The target is a ribosomal protein eL8/eL30/eS12/Gadd45 domain-containing protein.

Target sequence: MNNKDKALNLLGLAQRAGKLVTGQGPVLESIRSKRGYYVILAKDASPRSIKQFTDKCHSYEIALNLDYTSEEISRAIGKNRKSCSLTDRGFAKSFASLHR

Starting nanobody, numbered sequentially along the chain: EVQLVESGGGLVQAGGSLRLSCAASGRTFEENSFGWFRQAPGKERTFVARIVRIGGITYYADSVKGRFTISRDNAKNTVYLQMNSLKPEDTAIYYCAASRVVGLTSAYVYWGQGTQVTVSS

A model of the two together, with the target as the first chain:
Amino acid sequence: MNNKDKALNLLGLAQRAGKLVTGQGPVLESIRSKRGYYVILAKDASPRSIKQFTDKCHSYEIALNLDYTSEEISRAIGKNRKSCSLTDRGFAKSFASLHR
Amino acid sequence: EVQLVESGGGLVQAGGSLRLSCAASGRTFEENSFGWFRQAPGKERTFVARIVRIGGITYYADSVKGRFTISRDNAKNTVYLQMNSLKPEDTAIYYCAASRVVGLTSAYVYWGQGTQVTVSS
């Protein structure tokens, strides 16, 4: 199992554990409040969305991952979503370790 | 892994220009976001500029906005920092760094060895 598959499985686990916030509004709020430790945005999101998320993550020093498509993210978490945020330090650290 | 080699540093008079290059080798240049950082003698390493892997999005430290431009050439696997209107305060070792993520400075795990820039008054 490669690291991308492991990472997507981890998103699913985080979702089931109540440690994943999904949807543009809630994810952006998780950045502003610093409750989100690691953000995933679909690489096929609109240019406007990519700009918005990169600006926020840059300003607040939150990791932003752009490795996955909306389809990959949605399948992993069981919802049609383009963005999510890991709200647990343990899950965030584990996810980060798979993207060195 | 990504290996990074900076070049283009040197001694320049205030008001002058330099162009730094960062040649990247290894897998998947296009999957990385890149940054330039600098460290003056006795100081902490500080952010200078960042370029995101998607969309051509860039960020600059306030102290260099309007004077420095970061760019990337995916065909040449090279990141550039064009430095204009140089000031003595820009004197530092300049490092190129790579990250798989945007936004988090501590996620920059691949670093070059640095190139010295000295700006004389």

All structures and effects on binding here are computed estimates, not measured results.

## Step 1: I57V + L104I

The predicted interface for I57V + L104I is likely worse than that of the incumbent, the best design so far. In the binder's CDR2, Val57 keeps the target's Lys51 and Thr54 but loses Ile50. In CDR3, Ile104 reaches beyond the target's Ala63 to Glu61 and Ile62, while nearby contacts lapse. Either replacement could be responsible.

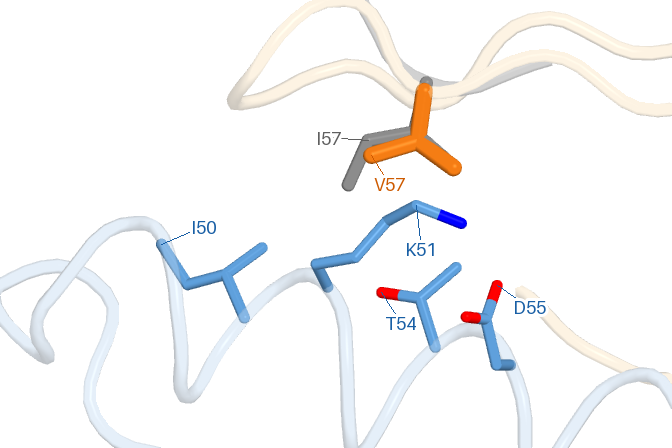
I57V, old side chain gray and new orange, with target Ile50, Lys51, Thr54 and Asp55 in blue. The close-ups each come from a single predicted structure, whose polar contacts are dashed; some don't hold up in repeat predictions, and the text doesn't count them.

## Step 2: T105V

T105V reduces predicted target engagement. The binder's Thr105 hydrogen-bonds to the target's Glu61 through both backbone and side chain. Valine, similar in shape but lacking the hydroxyl, makes no lasting contact, and the binder's Val102 also loses packing.

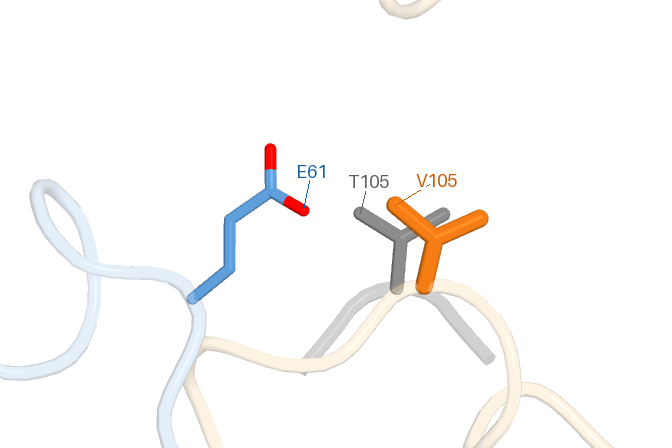
T105V beside the target's Glu61.

## Step 3: Y59Q

Y59Q in CDR2 strongly disfavors predicted binding. The binder's Tyr59 lies against the target's helix at Thr54, Asp55 and His58, hydrogen-bonding to the first two. Glutamine keeps some bonds but packs only against His58, and the binder's Ile57 and Val102 lose the target's Thr54. A long, flexible side chain may support this patch poorly.

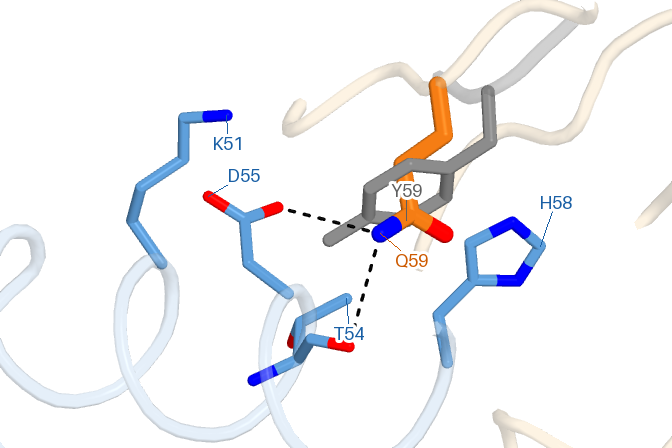
Y59Q with target Lys51, Thr54, Asp55 and His58.

## Step 4: R50L

R50L brings a predicted gain in complex formation and becomes the incumbent. The binder's Arg50, in CDR2, hydrogen-bonds to the target's His58, which leucine only grazes. The binder's Thr105 also loses hydrogen bonding to the target's Glu61. The contacts do not explain the gain, though leucine may be easier to bury than a charge.

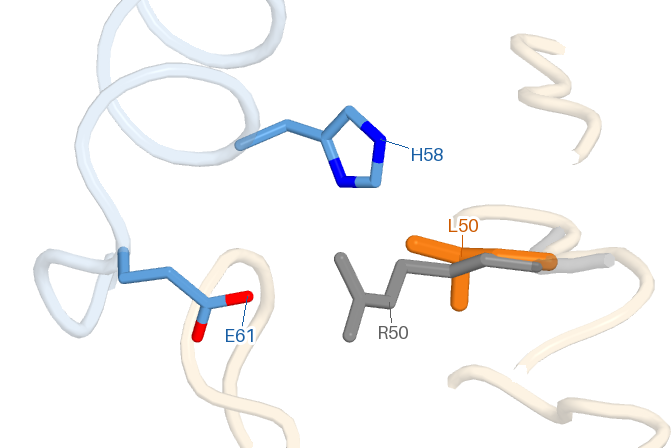
R50L with target His58 and Glu61.

## Step 5: L50Q

The modelled interface for L50Q is likely worse than the incumbent's. Both side chains only brush the target's His58, and a little packing is even added elsewhere. As with arginine, a polar group seems less suitable here than leucine.

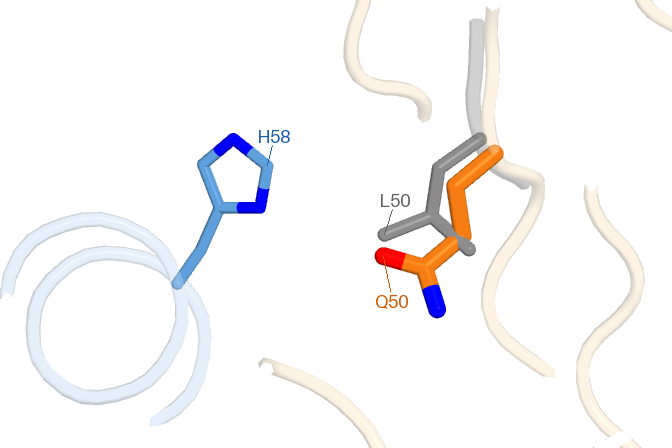
L50Q beside the target's His58.

## Step 6: R100Q + T105I

Computed engagement falls with R100Q + T105I. Neutral glutamine cannot keep the salt bridge from the binder's Arg100, in CDR3, to the target's Asp67. Ile105 gives up threonine's faint touch on the target's Glu61. The lost charge pair is a plausible cause, but is not isolated.

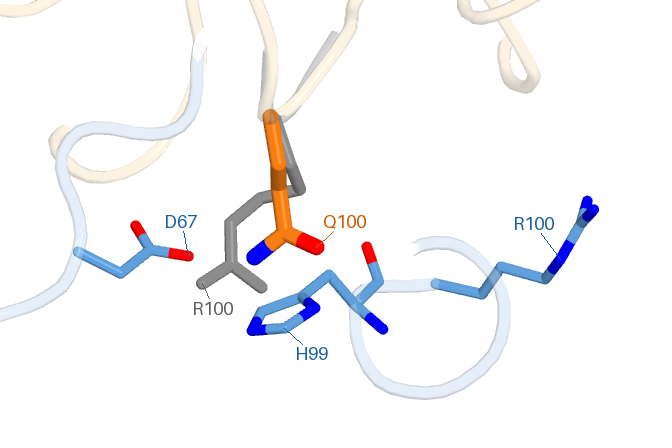
R100Q with the target's Asp67, His99 and Arg100.

## Step 7: V52L + L104K

V52L + L104K is predicted to disfavor binding strongly. Leu52, in CDR2, presses more closely on the target's Thr54, and Lys104 spreads over its Glu61, Ile62 and Ala63 without forming a salt bridge. Meanwhile the binder's Ile54 and Ile57 lose packing, so the longer side chains may displace their neighbors.

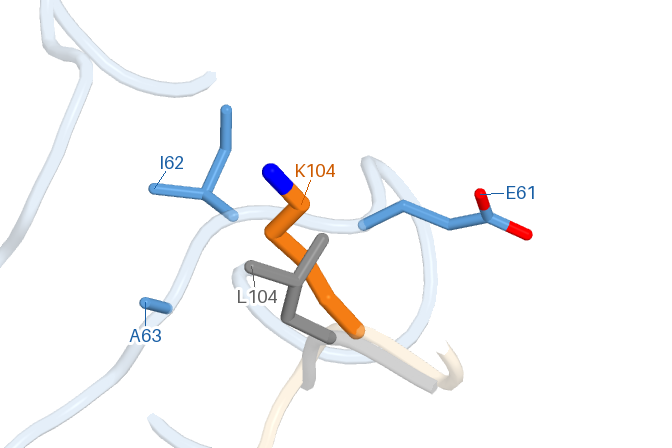
L104K with target Glu61, Ile62 and Ala63.

## Step 8: G103W

G103W causes a large predicted loss in complex formation. The binder's Gly103, in CDR3, skims the target's Cys57, His58, Glu61 and Ile62. Tryptophan adds packing against His58 and Glu61, but the loop probably needs glycine's small size or backbone freedom.

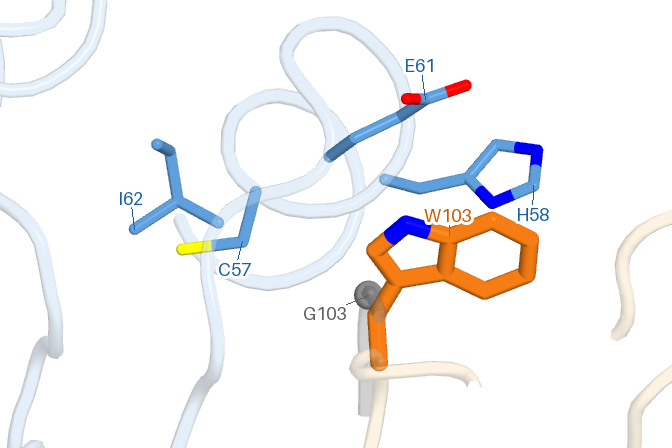
G103W with target Cys57, His58, Glu61 and Ile62.

## Step 9: I54R + Y59W

The predicted interface for I54R + Y59W is far worse than the incumbent's. Ile54, in CDR2, rests against the target's Lys43 and Leu66; arginine loses Leu66 and brings a positive charge near Lys43. Trp59 covers the target's Asp55 and His58 but loses all of tyrosine's hydrogen bonds. Both could contribute.

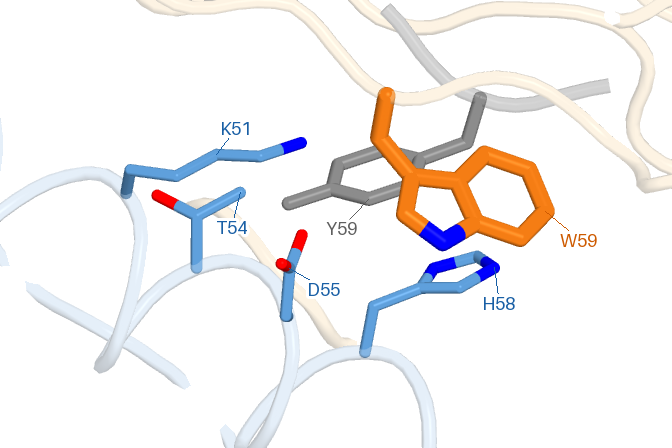
Y59W with target Lys51, Thr54, Asp55 and His58.

## Step 10: Y59N + T105V

Y59N + T105V improves modelled engagement, and both replacements enter the incumbent. Asn59 keeps a hydrogen bond to the target's Asp55 and packing against His58, while Val105 gives up a marginal contact. The binder's Leu50, Val52 and Ile57 now settle against the target's His58, Thr54 and Pro47, respectively. Asparagine, shorter than tyrosine or glutamine, may let CDR2 sit closer.

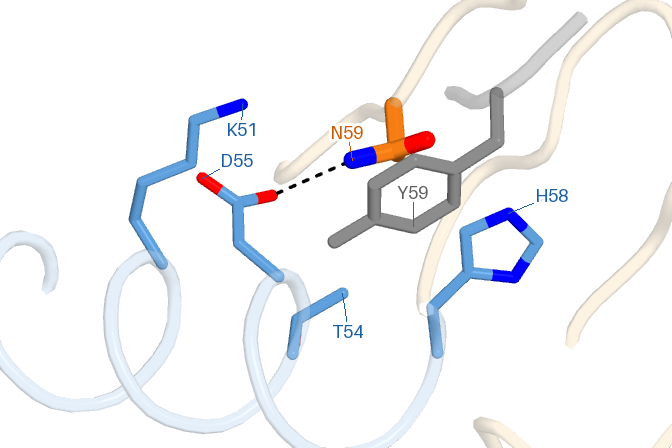
Y59N with target Lys51, Thr54, Asp55 and His58.

## Step 11: I54V + L104V

I54V + L104V has a roughly neutral influence on predicted binding, so the incumbent stays. Val54 trades the target's Lys43 for Ile50, and Val104 keeps its Ala63 while adding Ile62. Smaller aliphatic side chains appear tolerable, at least together.

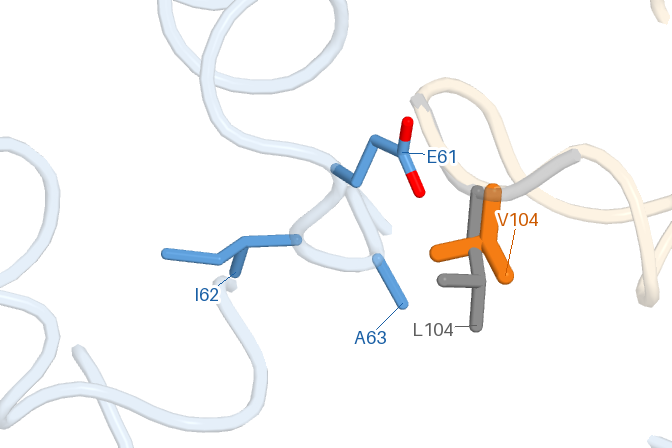
L104V with target Glu61, Ile62 and Ala63.

## Step 12: N59I + L104Y

For complex formation, N59I + L104Y means a large computed loss. Ile59 lies against the target's Thr54, Asp55 and His58 but cannot hydrogen-bond to Asp55. Tyr104 leaves the target's Ala63 for Glu61 and Ile62. The missing bond, the bulky ring or both may be responsible.

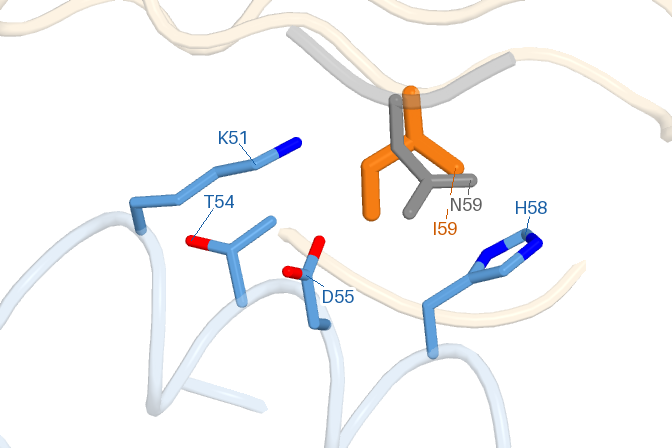
N59I with target Lys51, Thr54, Asp55 and His58.

## Step 13: R100Y + G103H

The interface predicted for R100Y + G103H is far worse than the incumbent's. No reliable binding arrangement emerges, so new contacts cannot be read. Tyrosine lacks the charge that pairs with the target's Asp67, and histidine, like tryptophan earlier, puts a ring where the binder had glycine.

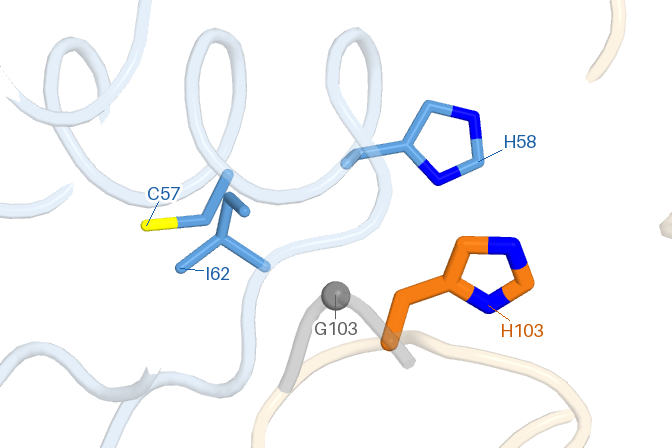
G103H with target Cys57, His58 and Ile62.

## Step 14: L50V + V102K

Expected engagement drops sharply with L50V + V102K, and the binder's placement becomes uncertain. In the incumbent, Leu50 meets the target's His58, while Val102 nestles against its Thr54 and Leu64 and forms a backbone hydrogen bond with the latter. Lysine may be too long and charged for that spot, though shortening Leu50 could also matter.

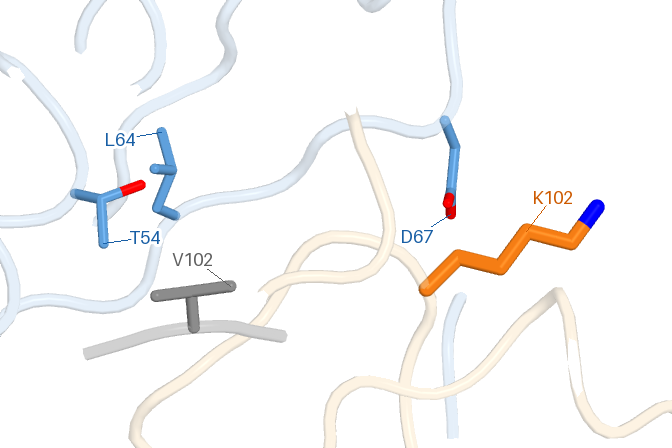
V102K, laid onto the earlier design's pose, with target Thr54, Leu64 and Asp67.

## Step 15: L50R + L104R

L50R + L104R strongly disfavors modelled binding, again without a dependable docked structure. Charged side chains replace the leucines that meet the target's His58 and Ala63. The starting binder docked with Arg50, which casts suspicion on Arg104 or the combination.

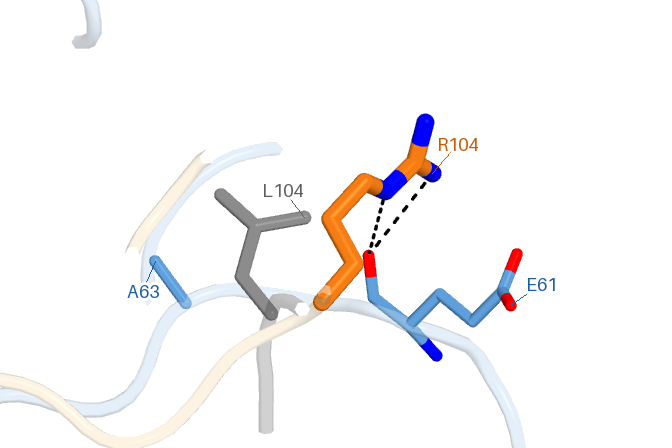
L104R with target Glu61 and Ala63.

## Step 16: N59Y

N59Y yields a predicted loss in complex formation. Tyrosine regains its broad contacts with the target's Thr54 and Asp55. However, the binder's Leu50 loses the target's His58, Ile57 loses Pro47, and Thr58 loses a backbone hydrogen bond to Lys51. This lone reversal supports crediting asparagine in step 10, probably for how its neighbors fit.

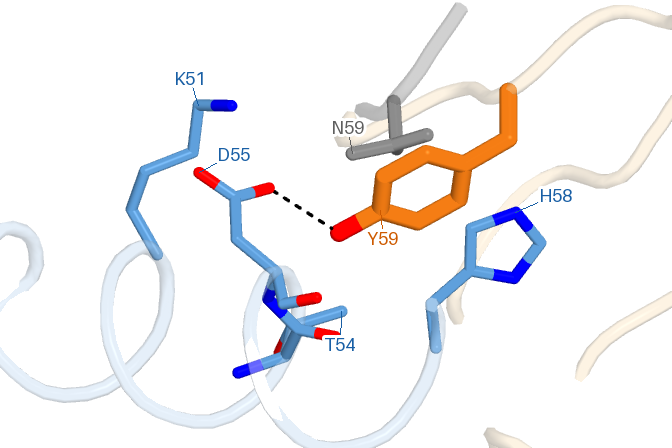
N59Y with target Lys51, Thr54, Asp55 and His58.

## Step 17: I57T + N59Y

The computed interface for I57T + N59Y is far worse than the incumbent's. Tyr59 behaves much as before. Ile57 spans the target's Pro47, Ile50, Lys51 and Thr54, whereas the smaller, polar threonine only grazes Lys51. The deeper drop than with N59Y alone suggests that this hydrophobic coverage matters.

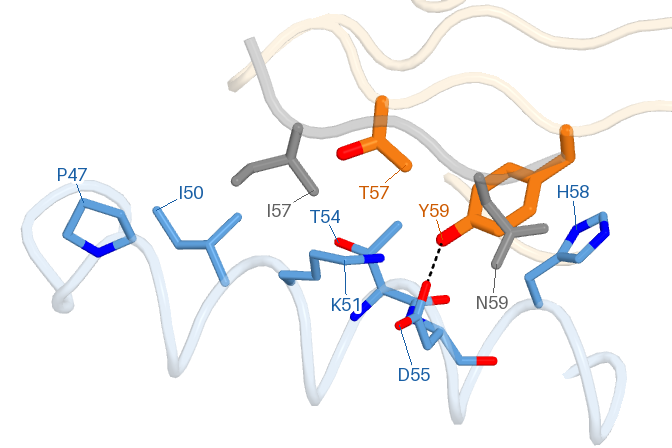
I57T + N59Y with target Pro47, Ile50, Lys51, Thr54, Asp55 and His58.

## Step 18: S33N + V105T

Predicted engagement improves with S33N + V105T, which becomes the incumbent. Position 33, in CDR1, has no lasting target contact before or after. Thr105 restores backbone and side-chain hydrogen bonds to the target's Glu61, and the binder's Val101 and Leu104 gain the target's Tyr38 and Glu61, respectively. Threonine is the likelier contributor, consistent with step 2, but is not isolated here.

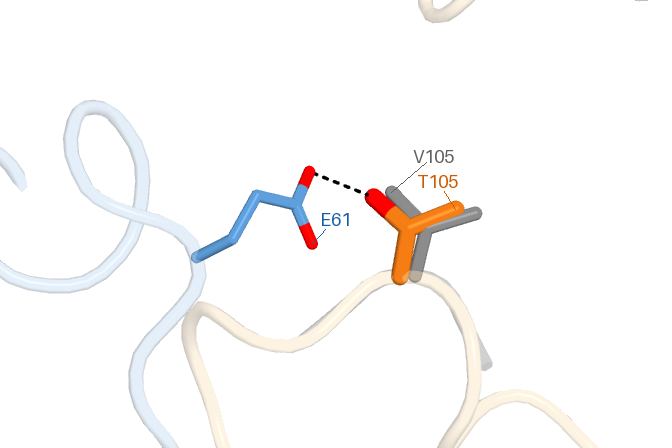
V105T beside the target's Glu61.

## Step 19: I57D

I57D strongly disfavors predicted binding. Aspartate keeps only faint contact with isoleucine's patch on the target and forms no salt bridge with its Lys51. CDR3's hold on the target's Glu61 also loosens. As with threonine, a small polar group seems a poor substitute for hydrophobic bulk.

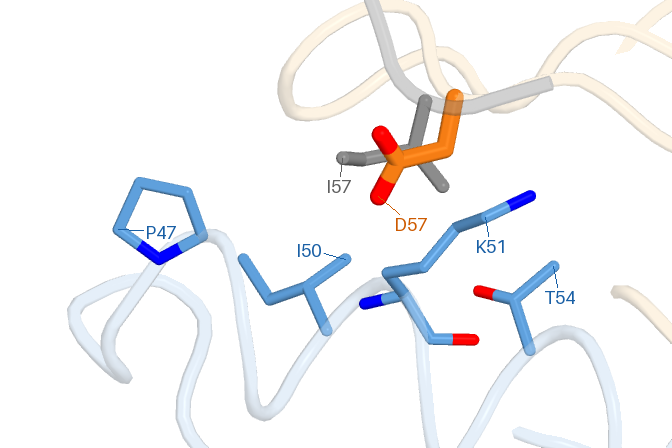
I57D with target Pro47, Ile50, Lys51 and Thr54.

## The resulting design

The best design comes from step 18 and carries S33N + R50L + Y59N. It is predicted to bind far better than the start, with a confidently modelled interface.

Final sequence: EVQLVESGGGLVQAGGSLRLSCAASGRTFEENNFGWFRQAPGKERTFVALIVRIGGITNYADSVKGRFTISRDNAKNTVYLQMNSLKPEDTAIYYCAASRVVGLTSAYVYWGQGTQVTVSS

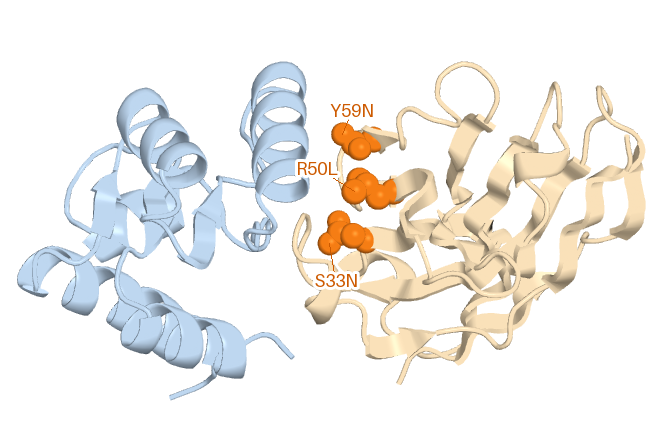
The whole complex, target pale blue and binder pale orange, with side chains that differ from the start as orange spheres.

Along the target's helix from Pro47 to His58, the predictions favor a binder with hydrophobic Ile57, leucine at 50, and a short hydrogen-bonding Asn59 facing Asp55. The binder's Phe47 and Val52 add packing there.

Around the target's Glu61 to Asp67, they favor compact hydrophobic residues at binder positions 102 and 104, glycine at 103, and Thr105 bonding to Glu61. The binder's Arg53 and Arg100 pair with the target's Asp67, and Val101 covers its Tyr38, Ala63 and Leu64, though 53 and 101 are never varied.

The predictions disfavor polar residues at binder positions 50 and 57 and bulk at 103. On evidence from paired replacements only, they also argue against positive charge at 54, 102 or 104 and against removing Arg100. Extra contacts from one side chain are a poor guide when its neighbors lose theirs.